The target is the large ribosomal subunit protein bL21 from Planctomycetota.

Target sequence: MYAIFEDSGSQLKAEVGAVLTVDLRALPTGAKTVTFDRVLMVGGESGLKIGTPYVSGAVVTADVLEAEFKDRKVEMIKYKRRKGSRTKQGHRQRYMKVKVSAIQG

Starting minibinder: GLYEIYVALRRVRSSRGQMRILAGIAEDLENGRFSLDEKRRLRRIVSRFRRRMLREGNPELERNKMVVEALLEEILRFIRRAEAAMQ

The predicted pose of the binder on its target:
Amino acid sequence: MYAIFEDSGSQLKAEVGAVLTVDLRALPTGAKTVTFDRVLMVGGESGLKIGTPYVSGAVVTADVLEAEFKDRKVEMIKYKRRKGSRTKQGHRQRYMKVKVSAIQG
Amino acid sequence: GLYEIYVALRRVRSSRGQMRILAGIAEDLENGRFSLDEKRRLRRIVSRFRRRMLREGNPELERNKMVVEALLEEILRFIRRAEAAMQ
């Protein structure tokens, strides 16, 4: 069973055990899990559900691995680099790493 | 029928429209609405559509591209299983 969910305008595929990089969000101190309810699709052997735009009642639950993770922009920036000092300005995008623990769909 | 599906897939210009057509195909497959011959023809129609999508890179289709690809994979997987069971 898998789900495709929306995170900040991007689509991510979730399967139990998958490690995902998602947008940074505020967490209570000591929070261990996050949930994602903007689920666009649920698929696999259990059946198929398509959202309009979201599948009602579908939730992806994930364990927080790293609550704040600085992106290593080197590979993307090298490909997109226009030149110059802008890449030196410390525009480090911060992300969260999570491991999918459950899919309700 | 299959002709209507073929025409619909050729005409559709939005990812939401693609999702609707493909979801309908998947539902009909799960409900046994196609004969084996129809499944073989449907596989060719859907495969042609998938190749066109990969080739063209339409900006309006990039939204929900992951959902559309997943639907195509589910449809083709179902048909391949049905064909293998008849061998």

All structures and binding changes described here are a computational model's predictions, not experimental observations.

## Candidate 1: N64Y and R81H

In the starting binder, the first reference, loop residue N64 hydrogen-bonded to target Q11, and R81 on helix 5 formed a salt bridge with target E45. The calculation was indifferent to swapping both. Y64 lay against target L40, H81 had no lasting partner, and binder R63 gained a salt bridge to target E6. Gains and losses may have cancelled, and neither swap was kept.

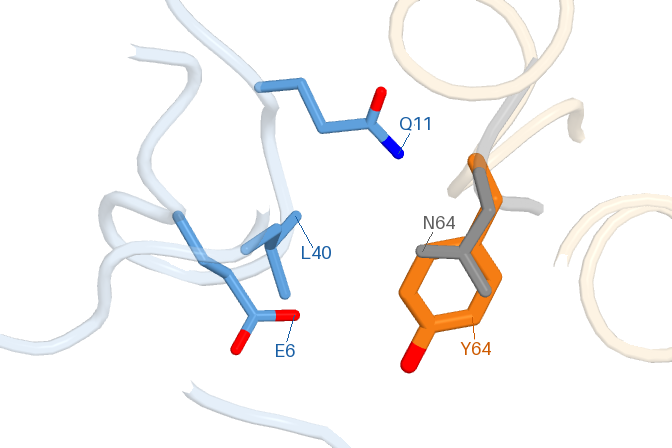
N64Y, with the old side chain in gray, the new one in orange, and target E6, Q11 and L40 in blue. Only one of the repeated predictions is pictured each time, with dashes for its possible hydrogen bonds; only those that persist from model to model count as bonds in the text.

## Candidate 2: R63K and N64H

Binder R63, on helix 4, only grazed target Q11, the hydrogen-bond partner of N64. This pair was favored by the calculation and became the reference. K63 made a backbone hydrogen bond with Q11, while H64 lightly touched target Q11 and L40. The segment may have sat better with the bond at position 63, though neither swap was tested alone.

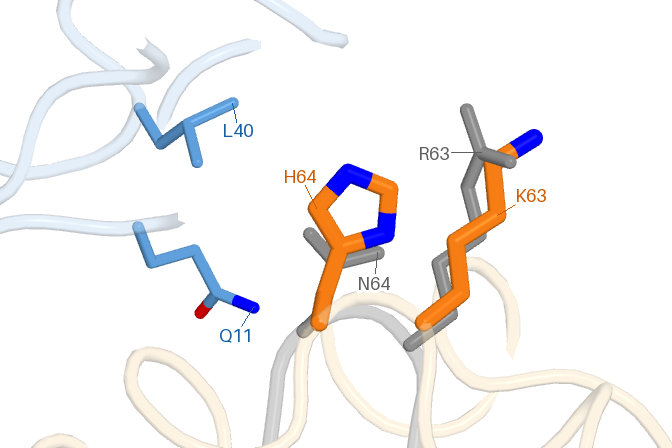
R63K and N64H beside target Q11 and L40.

## Candidate 3: R16L and V67I

On binder helix 2, R16 brushed target P53. V67, on helix 5, rested against target I4, L40 and M41 and made a backbone hydrogen bond with Q11. The calculation disfavored the swaps. L16 lost P53, and I67 kept the bond but traded packing on I4 for Q11. Either the lost contact or a poorer fit of the larger isoleucine could have been responsible.

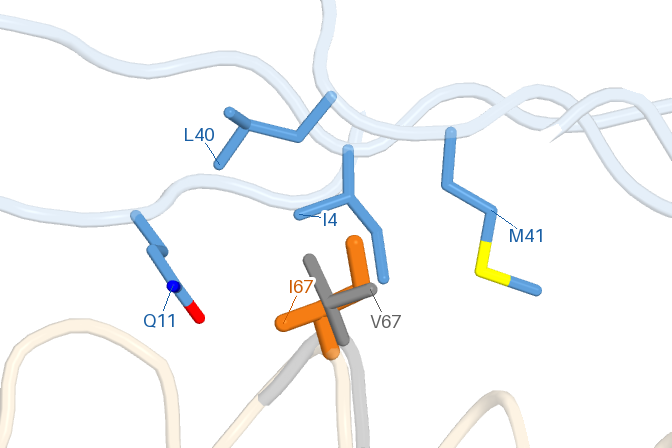
V67I among target I4, Q11, L40 and M41.

## Candidate 4: Y6R and A23S

Y6, on binder helix 1, had no lasting contact with the target, whereas A23 on helix 2 sat against target I50. The candidate was neither favored nor disfavored, so the reference stood. R6 stayed out of the interface and S23 still met I50, suggesting that serine was small enough to fit there.

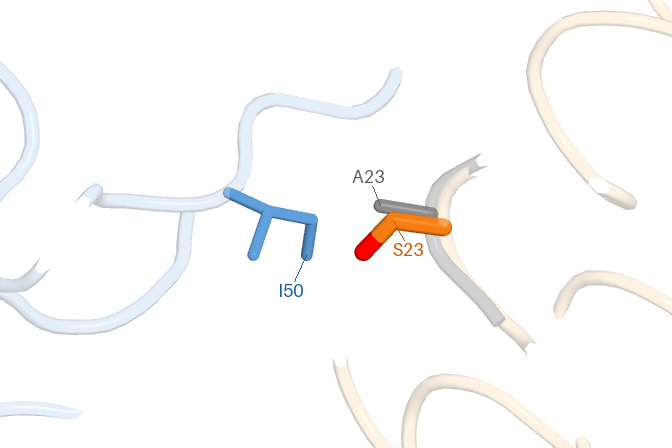
A23S next to target I50.

## Candidate 5: Y6R and L72I

Neither binder Y6 nor L72, on helix 5, steadily touched the target. The calculation showed no real preference, and the swaps were dropped. The new side chains also found no partner, which probably explains why they mattered little.

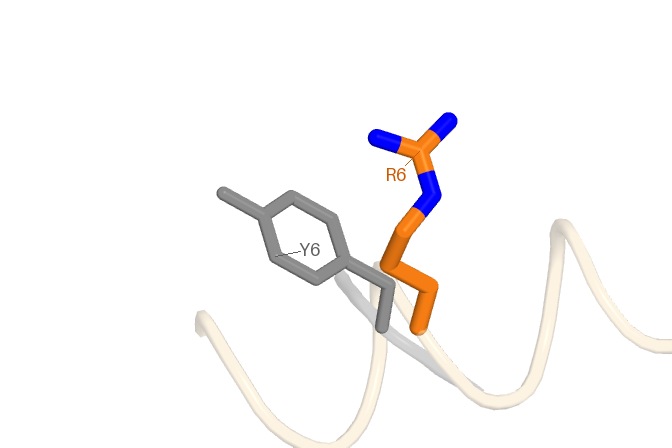
Y6R, with no target residue near enough to be drawn.

## Candidate 6: A23I and E74M

Binder A23 touched target I50. E74, on helix 5, hydrogen-bonded to target Y2 and the G44 backbone, and lay against Y2 and L48. The pair was strongly disfavored by the calculation. No reliable bound arrangement emerged, so the new contacts were unknown. Methionine cannot reproduce a carboxylate's hydrogen bonds, and isoleucine may have crowded I50.

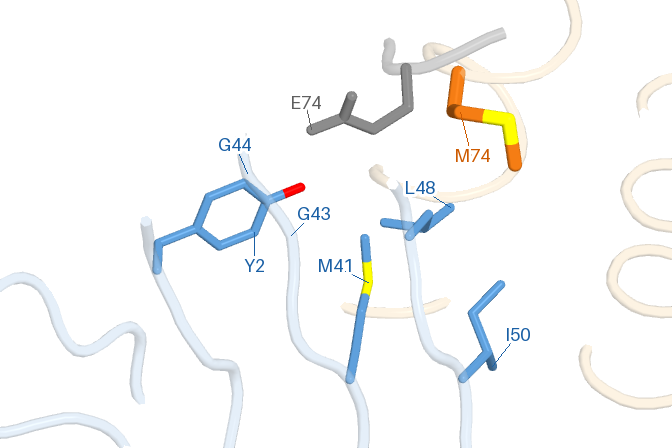
E74M with target Y2, G44, L48 and their neighbors.

## Candidate 7: A26K and A70E

A26, on binder helix 2, just reached target L48, and A70 on helix 5 nestled against target Y2 and M41. The calculation disfavored these longer, charged replacements. Yet K26 leaned on L48, and E70 added target I4 and a salt bridge with target K13. Stripping water from charges beside a hydrophobic surface may have cost more than the added contacts returned.

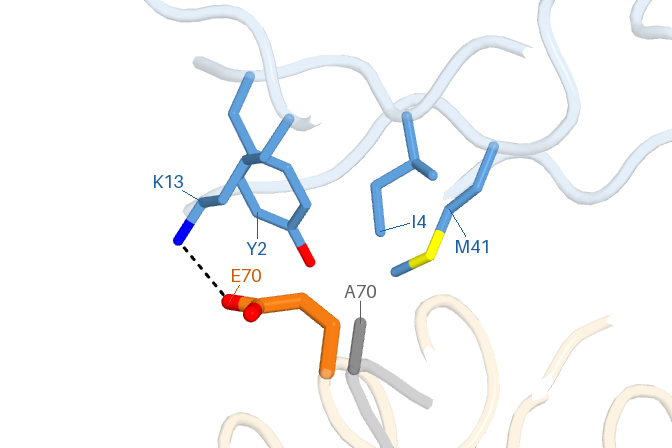
A70E among target Y2, I4, K13 and M41.

## Candidate 8: R16K and A26V

Binder R16 and A26 made glancing contacts with target P53 and L48, respectively. The candidate was disfavored relative to the reference. V26 pressed on L48, but K16 lost P53. Binder E74 also lost its bond to the target G44 backbone, and binder R81 its salt bridge to target E45. The branched valine may have nudged the binder out of position.

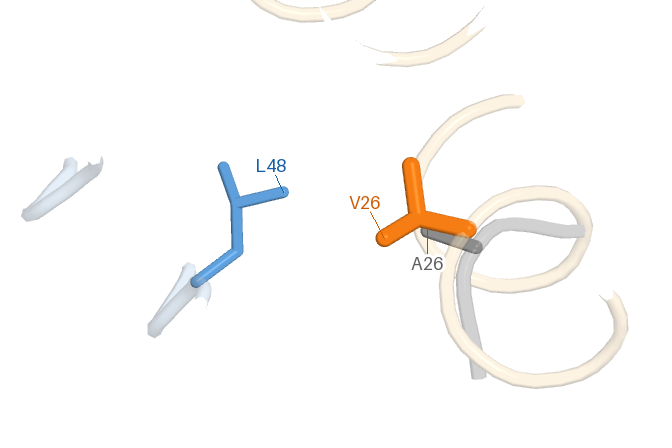
A26V beside target L48.

## Candidate 9: A26T and M66S

While binder A26 skimmed target L48, M66 on helix 5 spread across the target's strand residues I4, Q11, L12 and K13, with a backbone hydrogen bond to Q11. The calculation heavily disfavored the pair and could not place the binder with confidence. Serine was probably too short and polar to cover methionine's patch, although threonine may have shared the blame.

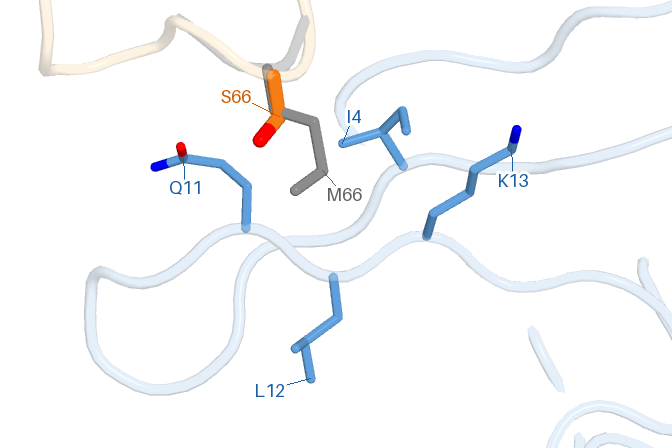
M66S with target I4, Q11, L12 and K13.

## Candidate 10: R16A and A26E

These swaps again altered binder R16, near target P53, and binder A26, at the edge of target L48. They were disfavored by the calculation. A16 had no steady partner, and E26 lay against L48. Losing arginine's reach, or putting a larger, charged group beside leucine, could each account for this.

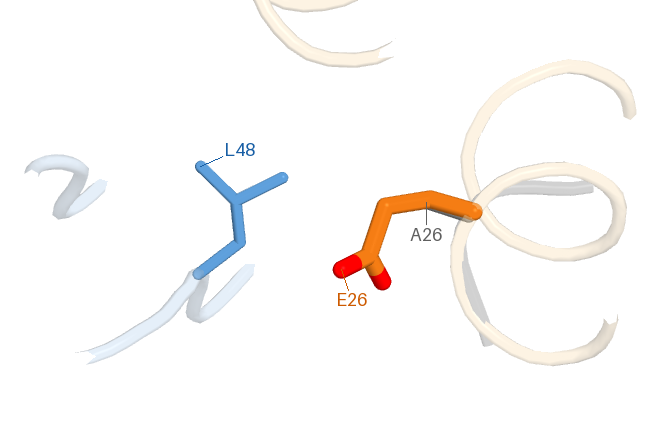
A26E next to target L48.

## Candidate 11: A23I and E62Y

Binder A23 rested on target I50, and E62 on helix 4 grazed target Q11. The calculation favored the reference over this candidate. Both new residues kept those contacts, but the salt bridge from binder R81 to target E45 disappeared. Bulk at position 23 may have shifted the binder, though the local contacts offered no clear explanation.

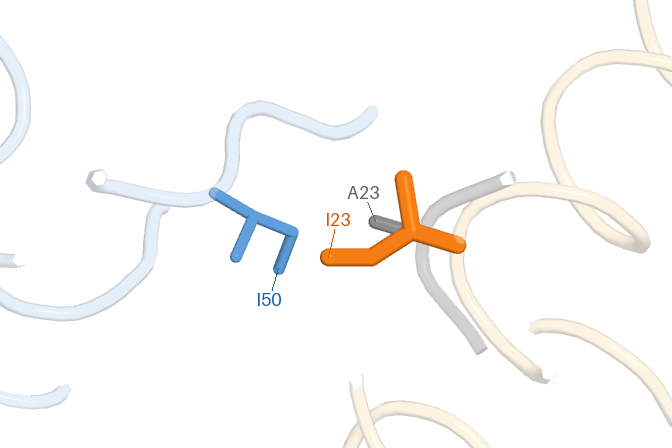
A23I beside target I50.

## Candidate 12: K65H and L71F

On binder helix 5, K65 brushed target Q11, and L71 lay against target M41 and I50. This candidate was strongly favored by the calculation and became the reference, retaining K63 and H64.

H65 still only brushed Q11, while F71 met target L48 and I50. Binder M19, on helix 2, gained contacts with target L40, I50 and P53. In exchange, binder M66 released target L12, and binder V67 lost target I4 and its backbone bond with Q11. The aromatic ring plausibly settled the binder toward the target's hydrophobic loop, but it was never tested without K65H.

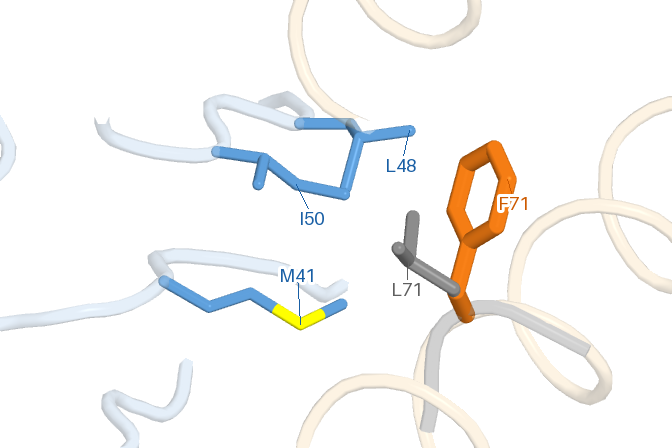
L71F among target M41, L48 and I50.

## Candidate 13: H65S and R77N

Binder H65 lightly touched target Q11, and R77, farther along helix 5, lay over target G44 and E45. The calculation rated the pair about level with the new reference, which stayed. N77 lost those contacts and binder E74 lost target G43. However, binder S65 and V67 formed backbone hydrogen bonds with Q11, and binder M66 regained target L12, apparently an even trade.

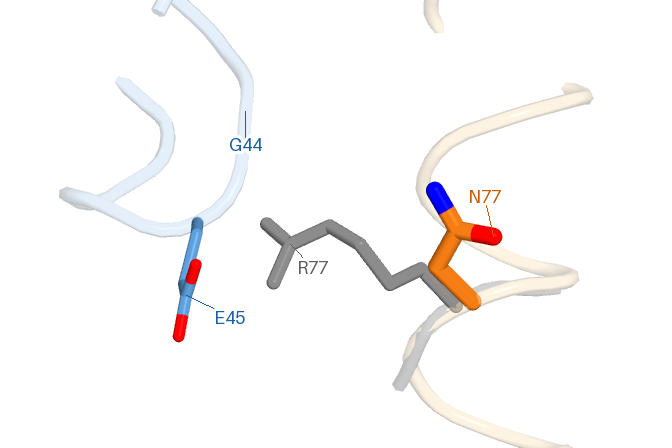
R77N near target G44 and E45.

## Candidate 14: L22F and E30D

On binder helix 2, L22 touched target I50, while E30 lay against target L48 and hydrogen-bonded to its backbone. Neither favored nor disfavored, these swaps were left behind. F22 still met I50, and the shorter D30 kept the hydrogen bond without the packing. Binder M66 lost target K13, but the surviving contacts seem to have sufficed.

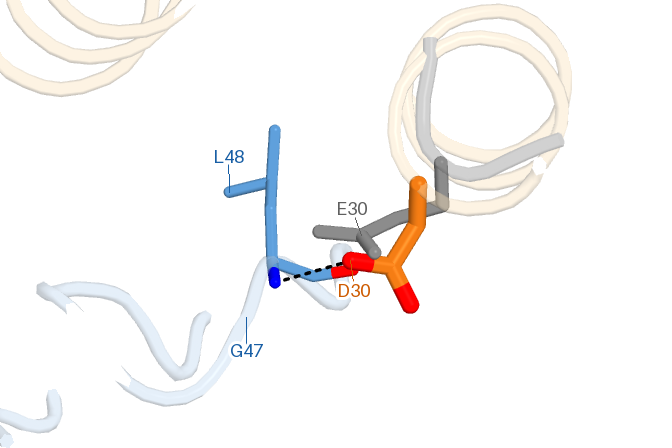
E30D beside target G47 and L48.

## Candidate 15: L22W and E74F

Binder L22 met target I50. Binder E74 contacted target Y2, G43 and L48, with hydrogen bonds to Y2 and the G44 backbone. The calculation disfavored the swaps by a wide margin.

F74 lay against target G47 and L48 without either bond. W22 kept I50 and binder H64 gained a hydrogen bond to target Q11, but binder M19 lost I50, and binder A26 lost both L48 and I50. The likely costs were a missing polar anchor and a tryptophan that pushed helix 2 away.

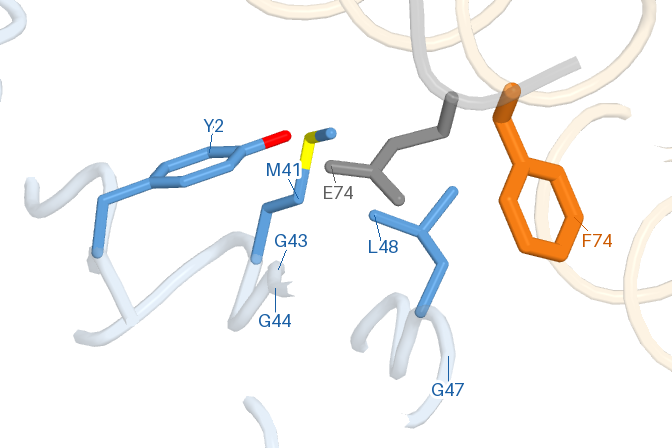
E74F with target Y2, G44, G47, L48 and nearby residues.

## Candidate 16: L22V and A26M

In the reference, binder L22 touched target I50, and binder A26 fitted against target L48 and I50. This pair was strongly disfavored by the calculation. The new residues kept those partners, yet binder M19, E74 and R77 lost target I50, G43 and G44, respectively. Methionine may have wedged the surfaces apart. Every candidate that enlarged position 26 was disfavored, although each carried a second swap.

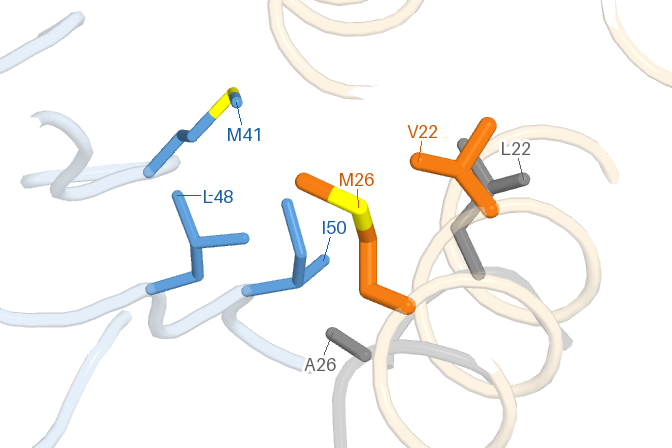
L22V and A26M near target M41, L48 and I50.

## What the predictions favor

Candidate 12 was the best design overall. It carried R63K, N64H, K65H and L71F, and the calculation strongly favored it over the start.

Final minibinder: GLYEIYVALRRVRSSRGQMRILAGIAEDLENGRFSLDEKRRLRRIVSRFRRRMLREGNPELEKHHMVVEAFLEEILRFIRRAEAAMQ

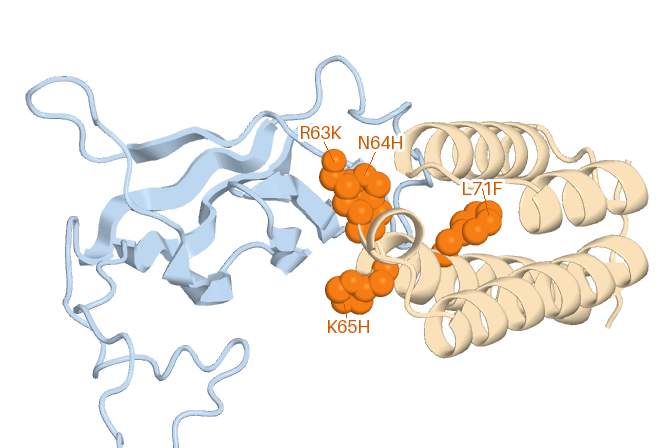
The final complex, with the target in pale blue, the binder in pale orange and the changed side chains as orange spheres.

The predictions favor hydrophobic coverage of target L40, M41, L48 and I50 by binder helices 2 and 5. In the best design this came chiefly from M19, L22, V67 and an aromatic F71, with a long nonpolar M66 across the target's strands at I4, Q11 and K13. Small side chains appear to suit binder positions 23, 26 and 70: alanine at each, with serine tolerated at 23.

Around that patch, the predictions favor binder E74 bonding to target Y2 and the G44 backbone, an acidic residue at binder position 30 for the target L48 backbone, and backbone hydrogen bonds with target Q11. Binder R16, reaching target P53, also seems worth keeping.

Since the swaps came in pairs, what to avoid remains an inference: bulk or charge at the close-fitting alanines, a nonpolar replacement for binder E74, and a short polar one for binder M66.